# Side-chain swaps in a minibinder for a polyketide cyclase

The target is a polyketide cyclase from Chromatiales.

Target sequence: MISACADILIERPAEPVFSFVVLDFFKNYQRWSPEVECLELLSPGPVCVGSTGRQVRVDQGRRTDTTFKIVTLEPLQCLEFLELGERYRIRYALEPVPLEADGVDAPAHTRLILSLDLKRLSLLMRPFETLIRTAAQEGADRMVESIKGLVELEVPGRA

Starting binder sequence: MSERFSRLYSEEEIEEILSFIDNLIEKNTDPKSRKDSRRYYQKLKDMFEDGDGDKILEFEEEDS

Modelled complex:
Amino acid sequence: MISACADILIERPAEPVFSFVVLDFFKNYQRWSPEVECLELLSPGPVCVGSTGRQVRVDQGRRTDTTFKIVTLEPLQCLEFLELGERYRIRYALEPVPLEADGVDAPAHTRLILSLDLKRLSLLMRPFETLIRTAAQEGADRMVESIKGLVELEVPGRA
Amino acid sequence: MSERFSRLYSEEEIEEILSFIDNLIEKNTDPKSRKDSRRYYQKLKDMFEDGDGDKILEFEEEDS
Repeated sequence: MISACADILIERPAEPVFSFVVLDFFKNYQRWSPEVECLELLSPGPVCVGSTGRQVRVDQGRRTDTTFKIVTLEPLQCLEFLELGERYRIRYALEPVPLEADGVDAPAHTRLILSLDLKRLSLLMRPFETLIRTAAQEGADRMVESIKGLVELEVPGRA
Repeated sequence: MSERFSRLYSEEEIEEILSFIDNLIEKNTDPKSRKDSRRYYQKLKDMFEDGDGDKILEFEEEDS
């Protein structure tokens, strides 16, 4: 398994971050991952554990068409989905970050953690795993940066 | 009983992985790393294109 993990501080409370990233995932995902050419919710109703989606991605000039399932959705905490052939697992997690202000009794900011787990290559191709992991890490870093920018633009802040 | 049934990749999947790696090598900005990666990539690509699928299976069996 080839893993990458990126995190970023979003200067907004967890509720709007969760709504943007998780509840509205199918509305917003293409905005922080422009590699996604097509995104479709295949199951009825609001997103929940067991919901399925389809994405068509173009990564490094390669087009893939996959179906994934939501395997974890914990309110204000995380969204996790797994491709049906187990080619990738992606997890978005939120952690509260207290302000450095005196007398703060509730978190006003949110740390977003994005984890990517990709199917391992065969032994013959393992010399390329560092190259792939580096590309995955760079992609994850760009995604969390994009999510931060979008959320902070669209959700009013006090700063 | 043969480990041949443990093969995890089709020819099409191998071609997809190779093309993806080709694109990553092409975008690598470190000249030494790009050159070394290109050399190994070409060796693997020649193996697959010469119809050496059995050598791929044998390599996988040695790992397992």

All structures and binding outcomes here are computed predictions, and none has been measured.

## The binder's helices and the target's hydrophobic patch

What does Glu60→Asn do in the binder's fourth helix, where the glutamate only grazes the target's Ser122 and Leu123?

The design ranks about the same, so the starting sequence remains the incumbent, the best design so far. Asparagine brushes target Ser122 and Leu124, and removing the charge without adding real contact seems to count for little.

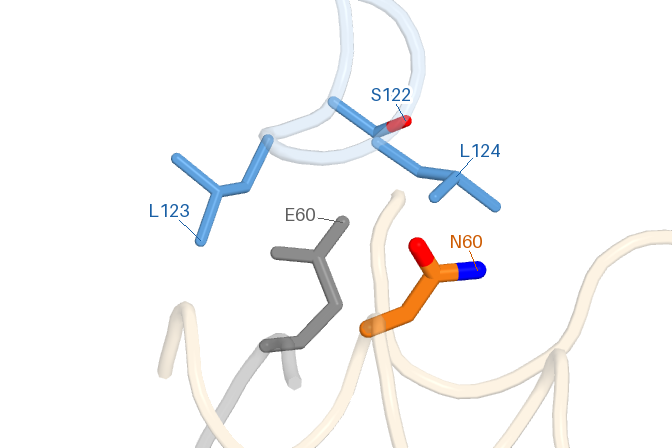
Glu60→Asn, with the old side chain in gray, the new one in orange, and target Ser122, Leu123 and Leu124 in blue. In every panel, a dashed line is a polar contact in that particular model; the text follows the consensus of the predictions, so the two can differ.

Binder Phe20, in the second helix, rests against target Gln60 and Arg62. How does Phe20→Trp fare?

It is predicted to improve binding and is carried forward. Tryptophan keeps those neighbors and also reaches target Leu121 and Ile132, although binder Leu44 loses touch with target Phe128. The larger ring probably helps by spanning the gap between polar residues and nearby hydrophobic ones.

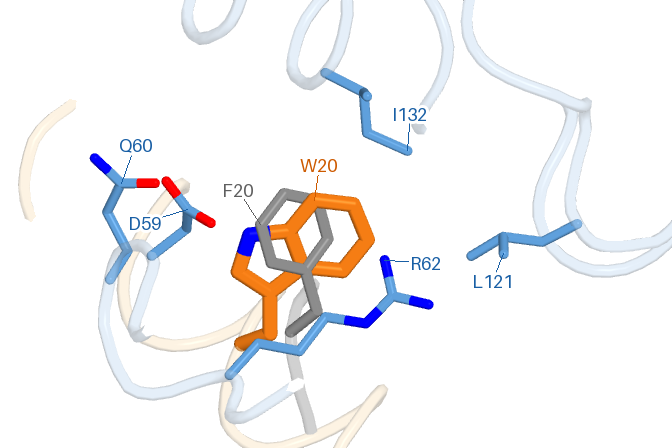
Phe20→Trp with target Asp59, Gln60, Arg62, Leu121 and Ile132.

What about Leu44→Phe in the third helix, where the leucine lies against target Leu124 and Met125?

The ranking hardly moves, and the incumbent keeps leucine. Phenylalanine adds target Phe128 to the same contacts, and binder Ile21 gains target Met125. The contacts do not explain why this extra packing brings no advantage.

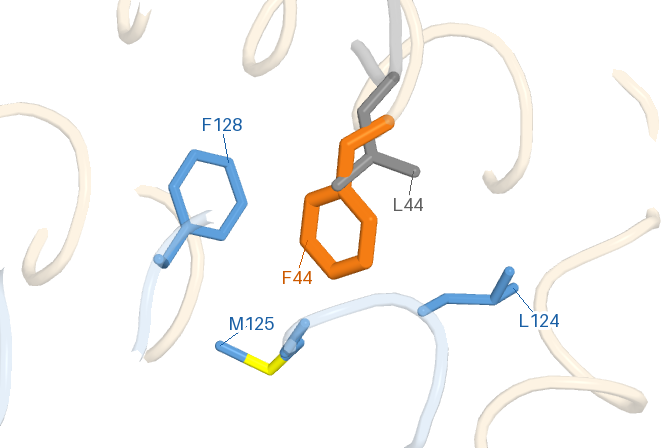
Leu44→Phe beside target Leu124, Met125 and Phe128.

In the second helix, binder Ile17 touches target Leu121 and Met125. What follows from Ile17→Phe?

This swap is expected to enhance affinity and joins the incumbent. The ring meets target Leu124, Met125 and Phe128, and the binder shifts. Its Tyr9, Trp20 and Ile21 gain target Leu124, Met125 and Leu131, respectively. Meanwhile, binder Tyr40 loses a hydrogen bond to the backbone of target Leu124, and binder Leu44 and Phe59 part from target Met125 and Leu124, respectively. An aromatic ring plausibly suits this greasy patch, though the benefit may lie in the whole rearrangement.

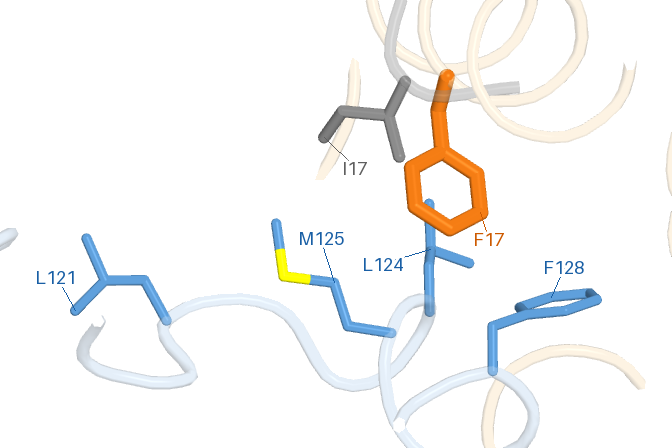
Ile17→Phe among target Leu121, Leu124, Met125 and Phe128.

## Around the target's Pro127 and Phe128

How does Tyr40→Lys play out in the third helix, where the tyrosine leans on target Pro127 and Phe128?

The variant ranks better and becomes the incumbent. Lysine preserves that packing and adds a hydrogen bond to the backbone of target Pro127. Its flexible carbon chain can probably lie along the rings while its amino group reaches the carbonyl oxygen.

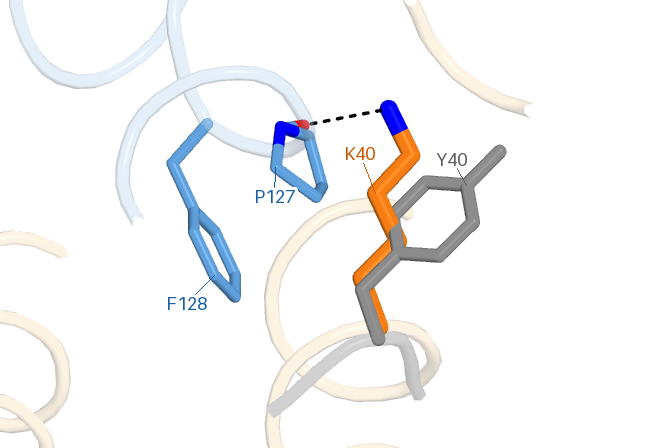
Tyr40→Lys next to target Pro127 and Phe128.

Binder Phe59, in the fourth helix, also sits against target Pro127. Does Phe59→Val make a difference?

Predicted binding is essentially unchanged, and phenylalanine stays. Valine makes no lasting contact with the target, and binder Leu44 loses target Phe128, which suggests that these contacts contribute little here.

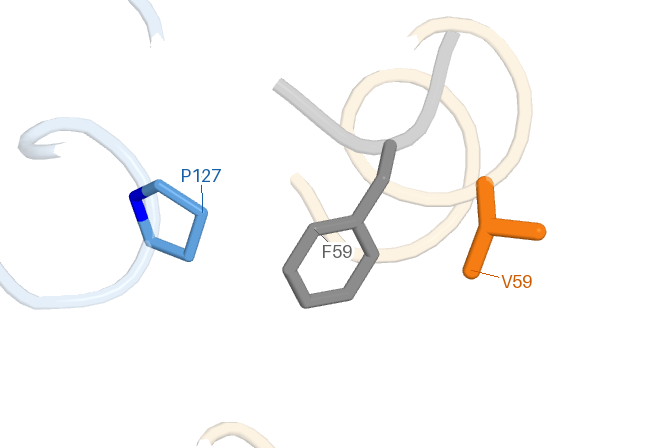
Phe59→Val with target Pro127.

What happens with Ser64→Glu at the tip of the binder's tail, where serine just brushes target Arg126?

The trial comes out level with the incumbent, and the swap is set aside. Glutamate forms a hydrogen bond to target Thr130, but at a mobile chain end such a bond may be worth little more than the bonds to water it replaces.

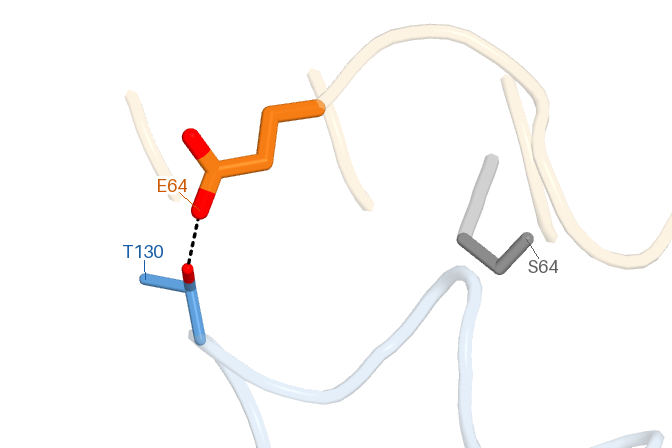
Ser64→Glu near target Thr130, with the old binder laid onto the new pose.

Binder Lys40 lies along target Pro127 and Phe128 and bonds to the proline's backbone. What does Lys40→Phe do?

It is predicted to impair binding, so lysine remains. Phenylalanine touches the same residues but cannot make the hydrogen bond, and binder Ile14 loses target Leu124. Both tyrosine and phenylalanine lack this bond and rank below lysine, making it the likely source of the difference.

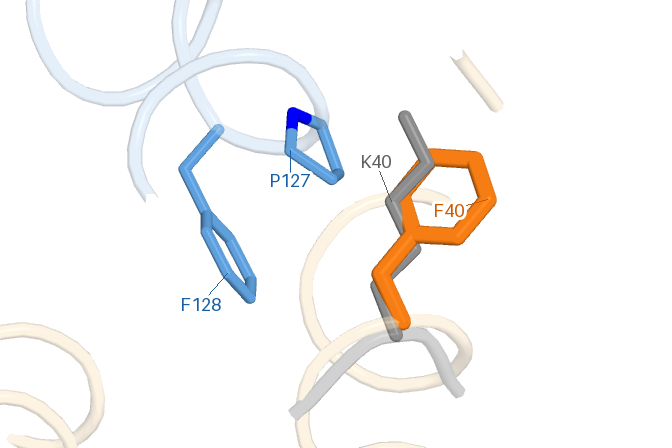
Lys40→Phe beside target Pro127 and Phe128.

A turn along the third helix, binder Leu44 now contacts target Phe128. What is the effect of Leu44→Val?

There is no appreciable change in rank, and leucine is retained. Valine touches target Pro127 and Phe128, while binder Phe5 replaces binder Ile14 against target Leu124. With valine, leucine and phenylalanine faring alike, this position appears tolerant of hydrophobic side chains of different sizes.

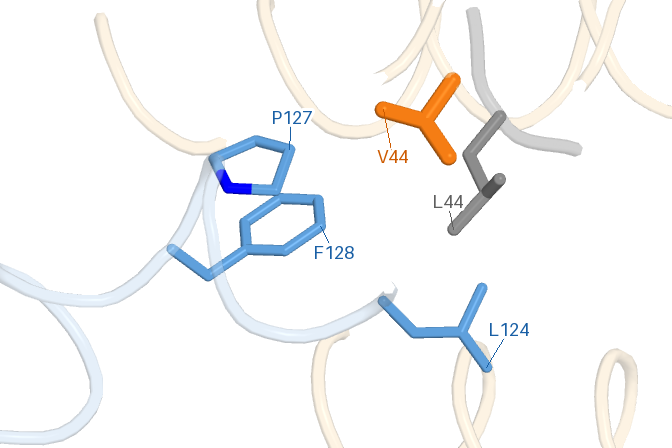
Leu44→Val with target Leu124, Pro127 and Phe128.

Binder Ser37, in the third helix, touches target Leu131, while binder Ser64 skims target Arg126. How does Ser37→Tyr/Ser64→Glu compare with the incumbent?

The pair ranks worse and is dropped. Tyrosine meets target Phe128 and Leu131 and hydrogen-bonds to the latter's backbone, while glutamate finds no stable partner. Binder Ile21 and Ile25 both lose target Leu131, and binder Leu44 loses target Phe128. Since Ser64→Glu alone is neutral on this incumbent, tyrosine is the likely cause, perhaps because its bulk displaces its neighbors from the target.

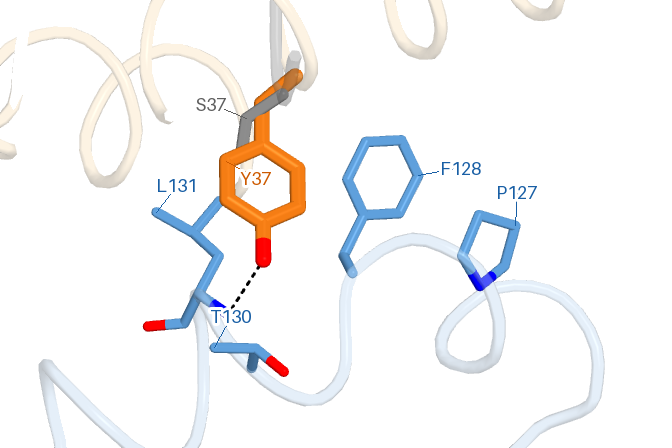
Ser37→Tyr among target Pro127, Phe128, Thr130 and Leu131.

## The flanks at the target's Leu123 and Gln60

In the current pose, binder Glu60 rests on target Leu123 and Leu124. What comes of Glu60→Leu?

The swap is expected to enhance affinity, and the incumbent takes it on. Leucine holds those contacts and extends to target Pro127. These partners are all nonpolar, so a hydrocarbon side chain probably suits them better than a carboxylate, which is costly to shield from water.

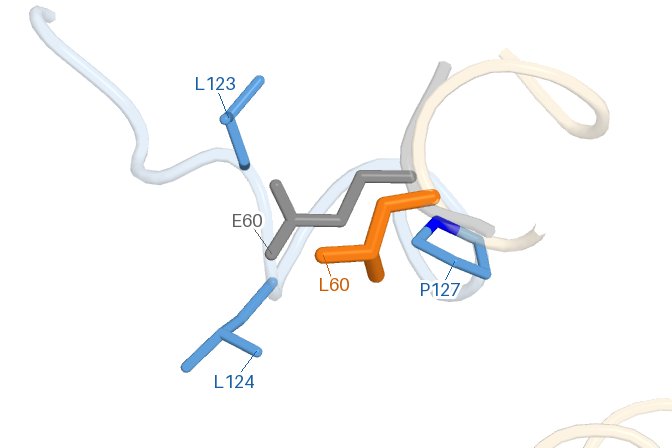
Glu60→Leu beside target Leu123, Leu124 and Pro127.

Binder Trp20 now hydrogen-bonds to the backbone of target Asp59 and nestles among target Gln60, Arg62, Met125 and Ile132. How does Trp20→Met fare?

It ranks far worse, and tryptophan stays. Of those partners, methionine keeps only Arg62. Elsewhere, binder Lys27 gains a hydrogen bond to target Gln60, and binder Ser37 loses target Leu131. Hydrophobic character alone seems insufficient here: the indole of tryptophan offers a broad face and a hydrogen-bond donor, a combination that neither methionine nor phenylalanine supplies.

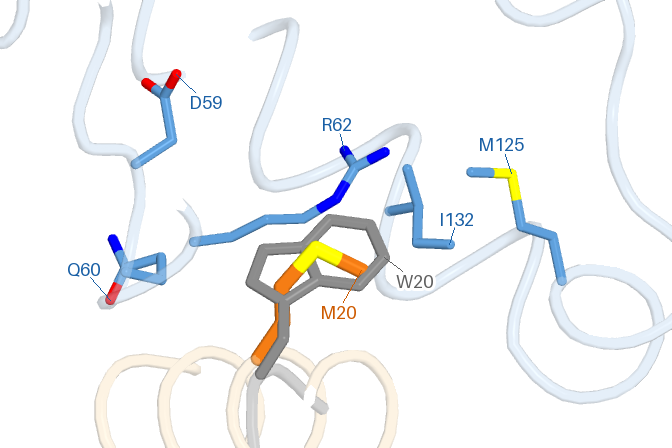
Trp20→Met with target Asp59, Gln60, Arg62, Met125 and Ile132.

## Along the target from Leu123 to Leu131

Does Ser64→Ala matter, given the terminal serine's glancing contact with target Arg126?

Expected affinity stays about where it is, and the incumbent is unchanged. Alanine makes the same faint contact. Serine, glutamate and alanine all rank alike, so the binder's last residue appears to contribute little.

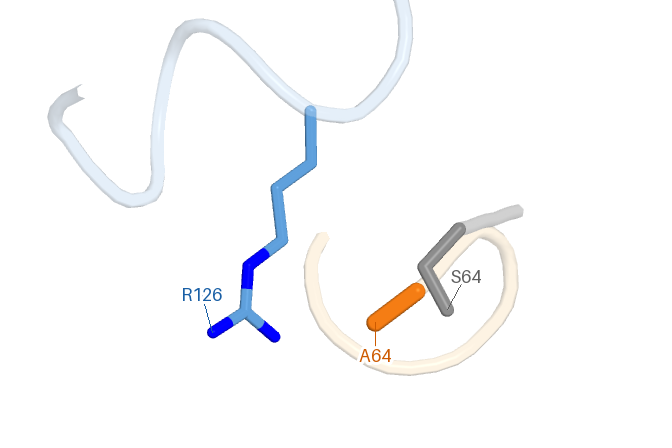
Ser64→Ala near target Arg126.

Binder Tyr9, in a loop, touches target Ser122 and Leu124 and hydrogen-bonds to the backbone of target Leu123. Binder Leu60 covers target Leu123, Leu124 and Pro127. What does Tyr9→Ile/Leu60→Asn do?

Together the swaps are predicted to impair binding, and neither is kept. Isoleucine retains only target Leu124 and loses the hydrogen bond. Asparagine keeps the leucine's neighbors but presents them with a polar amide, and binder Asp63 gains target Pro127. Either the lost bond or the poorer hydrophobic match could be responsible, and this trial does not separate them.

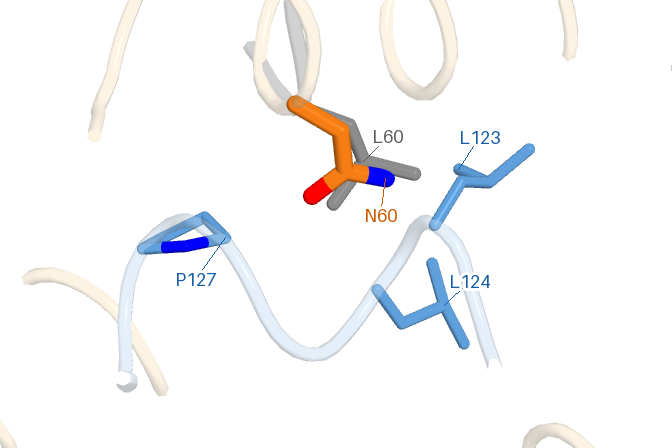
Leu60→Asn with target Leu123, Leu124 and Pro127.

Binder Ser33, in the third helix, has no consistent partner on the target, and binder Asp63, in the tail, only grazes target Arg126. What is the result of Ser33→Ile/Asp63→Tyr?

This pair is predicted to improve binding, and both swaps enter the incumbent. Isoleucine settles against target Thr130 and Leu131, and tyrosine against target Arg126 and Pro127. The larger side chains probably bury more surface at the edge of the interface, although neither can be credited alone.

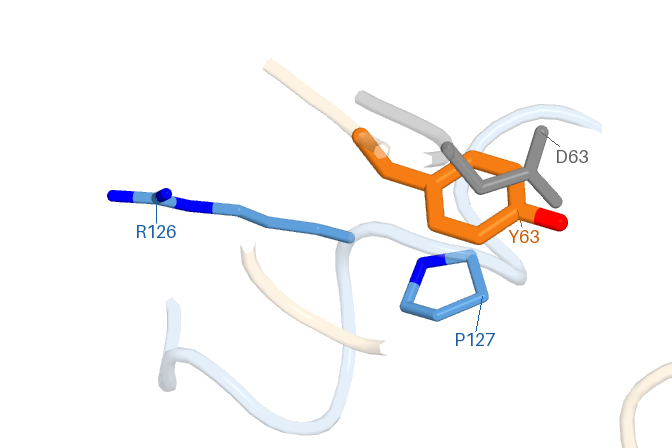
Asp63→Tyr beside target Arg126 and Pro127.

What about Leu60→Tyr, where the binder's leucine still sits against target Leu123, Leu124 and Pro127?

The swap is expected to reduce affinity and is not adopted. Tyrosine keeps the same neighbors and adds a hydrogen bond to the backbone of target Leu124, so the contacts alone do not explain the result. A rigid ring may fit this surface less comfortably than leucine does.

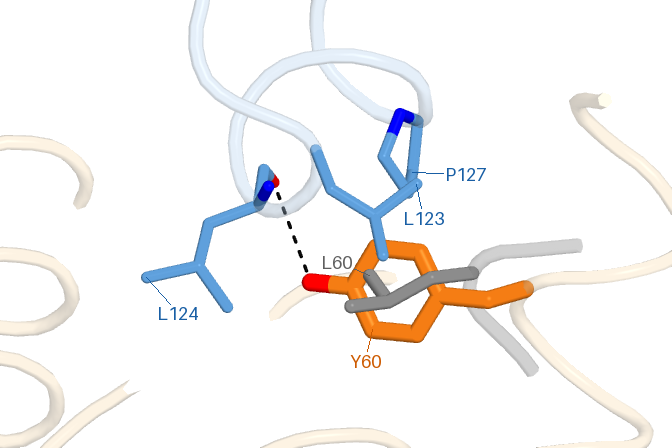
Leu60→Tyr next to target Leu123, Leu124 and Pro127.

How does Leu60→Trp fare, replacing that same leucine against target Leu123, Leu124 and Pro127?

It ranks worse, leaving leucine in place. Tryptophan touches target Leu123 and Leu124 and hydrogen-bonds to the former's backbone, but gives up target Pro127. Taken with the tyrosine result, this suggests that shape matters more here than an added hydrogen bond.

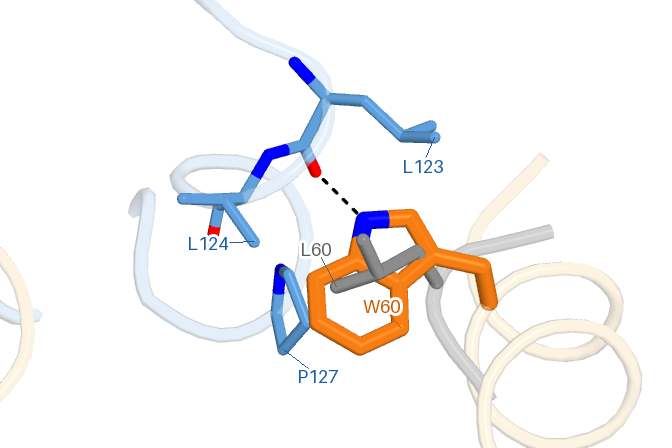
Leu60→Trp with target Leu123, Leu124 and Pro127.

## The interface as a whole

The best design overall carries Ile17→Phe/Phe20→Trp/Ser33→Ile/Tyr40→Lys/Glu60→Leu/Asp63→Tyr. It ranks far better than the start, and its interface is predicted with confidence.

Final binder sequence: MSERFSRLYSEEEIEEFLSWIDNLIEKNTDPKIRKDSRRKYQKLKDMFEDGDGDKILEFLEEYS

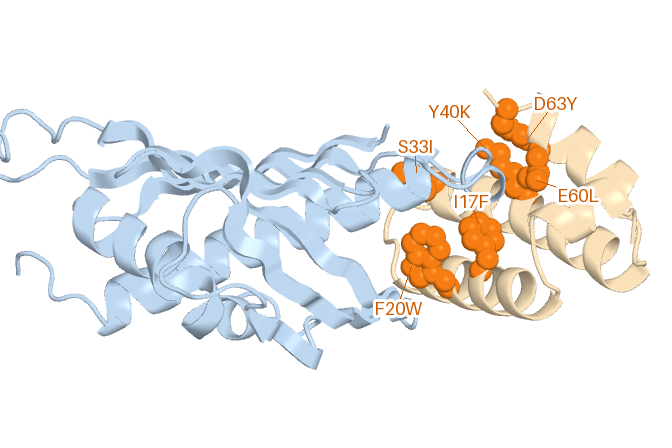
The final complex, with the target in pale blue, the binder in pale orange, and side chains that differ from the start as orange spheres.

What does this target want from a binder?

The predictions favor hydrophobic cover for the target's stretch from Leu123 to Ile132, much of it supplied by the binder's second helix. Tryptophan is preferred at binder position 20, where it links target Met125 and Ile132 to the region around target Gln60 and bonds to the backbone there. Phenylalanine at binder position 17 suits target Leu124, Met125 and Phe128. Binder Ile21, Leu24, Ile25 and Tyr41 complete the modelled core, though no trial tests them.

Around that core, the favored binder residues are lysine at 40, which reaches the backbone of target Pro127, and a medium-sized aliphatic side chain, leucine, at 60. Binder Ile33 and Tyr63 are favored as a pair. Binder Tyr9 seems worth keeping for its backbone bond, though it is never swapped alone, while positions 44, 59 and 64 tolerate the alternatives tried.

The predictions argue against a smaller side chain at binder position 20, an aromatic ring at 40, bulk at 37, and polar or large aromatic residues at 60. They also caution against judging a swap by a new hydrogen bond alone, since several variants gain one and rank no better, or worse.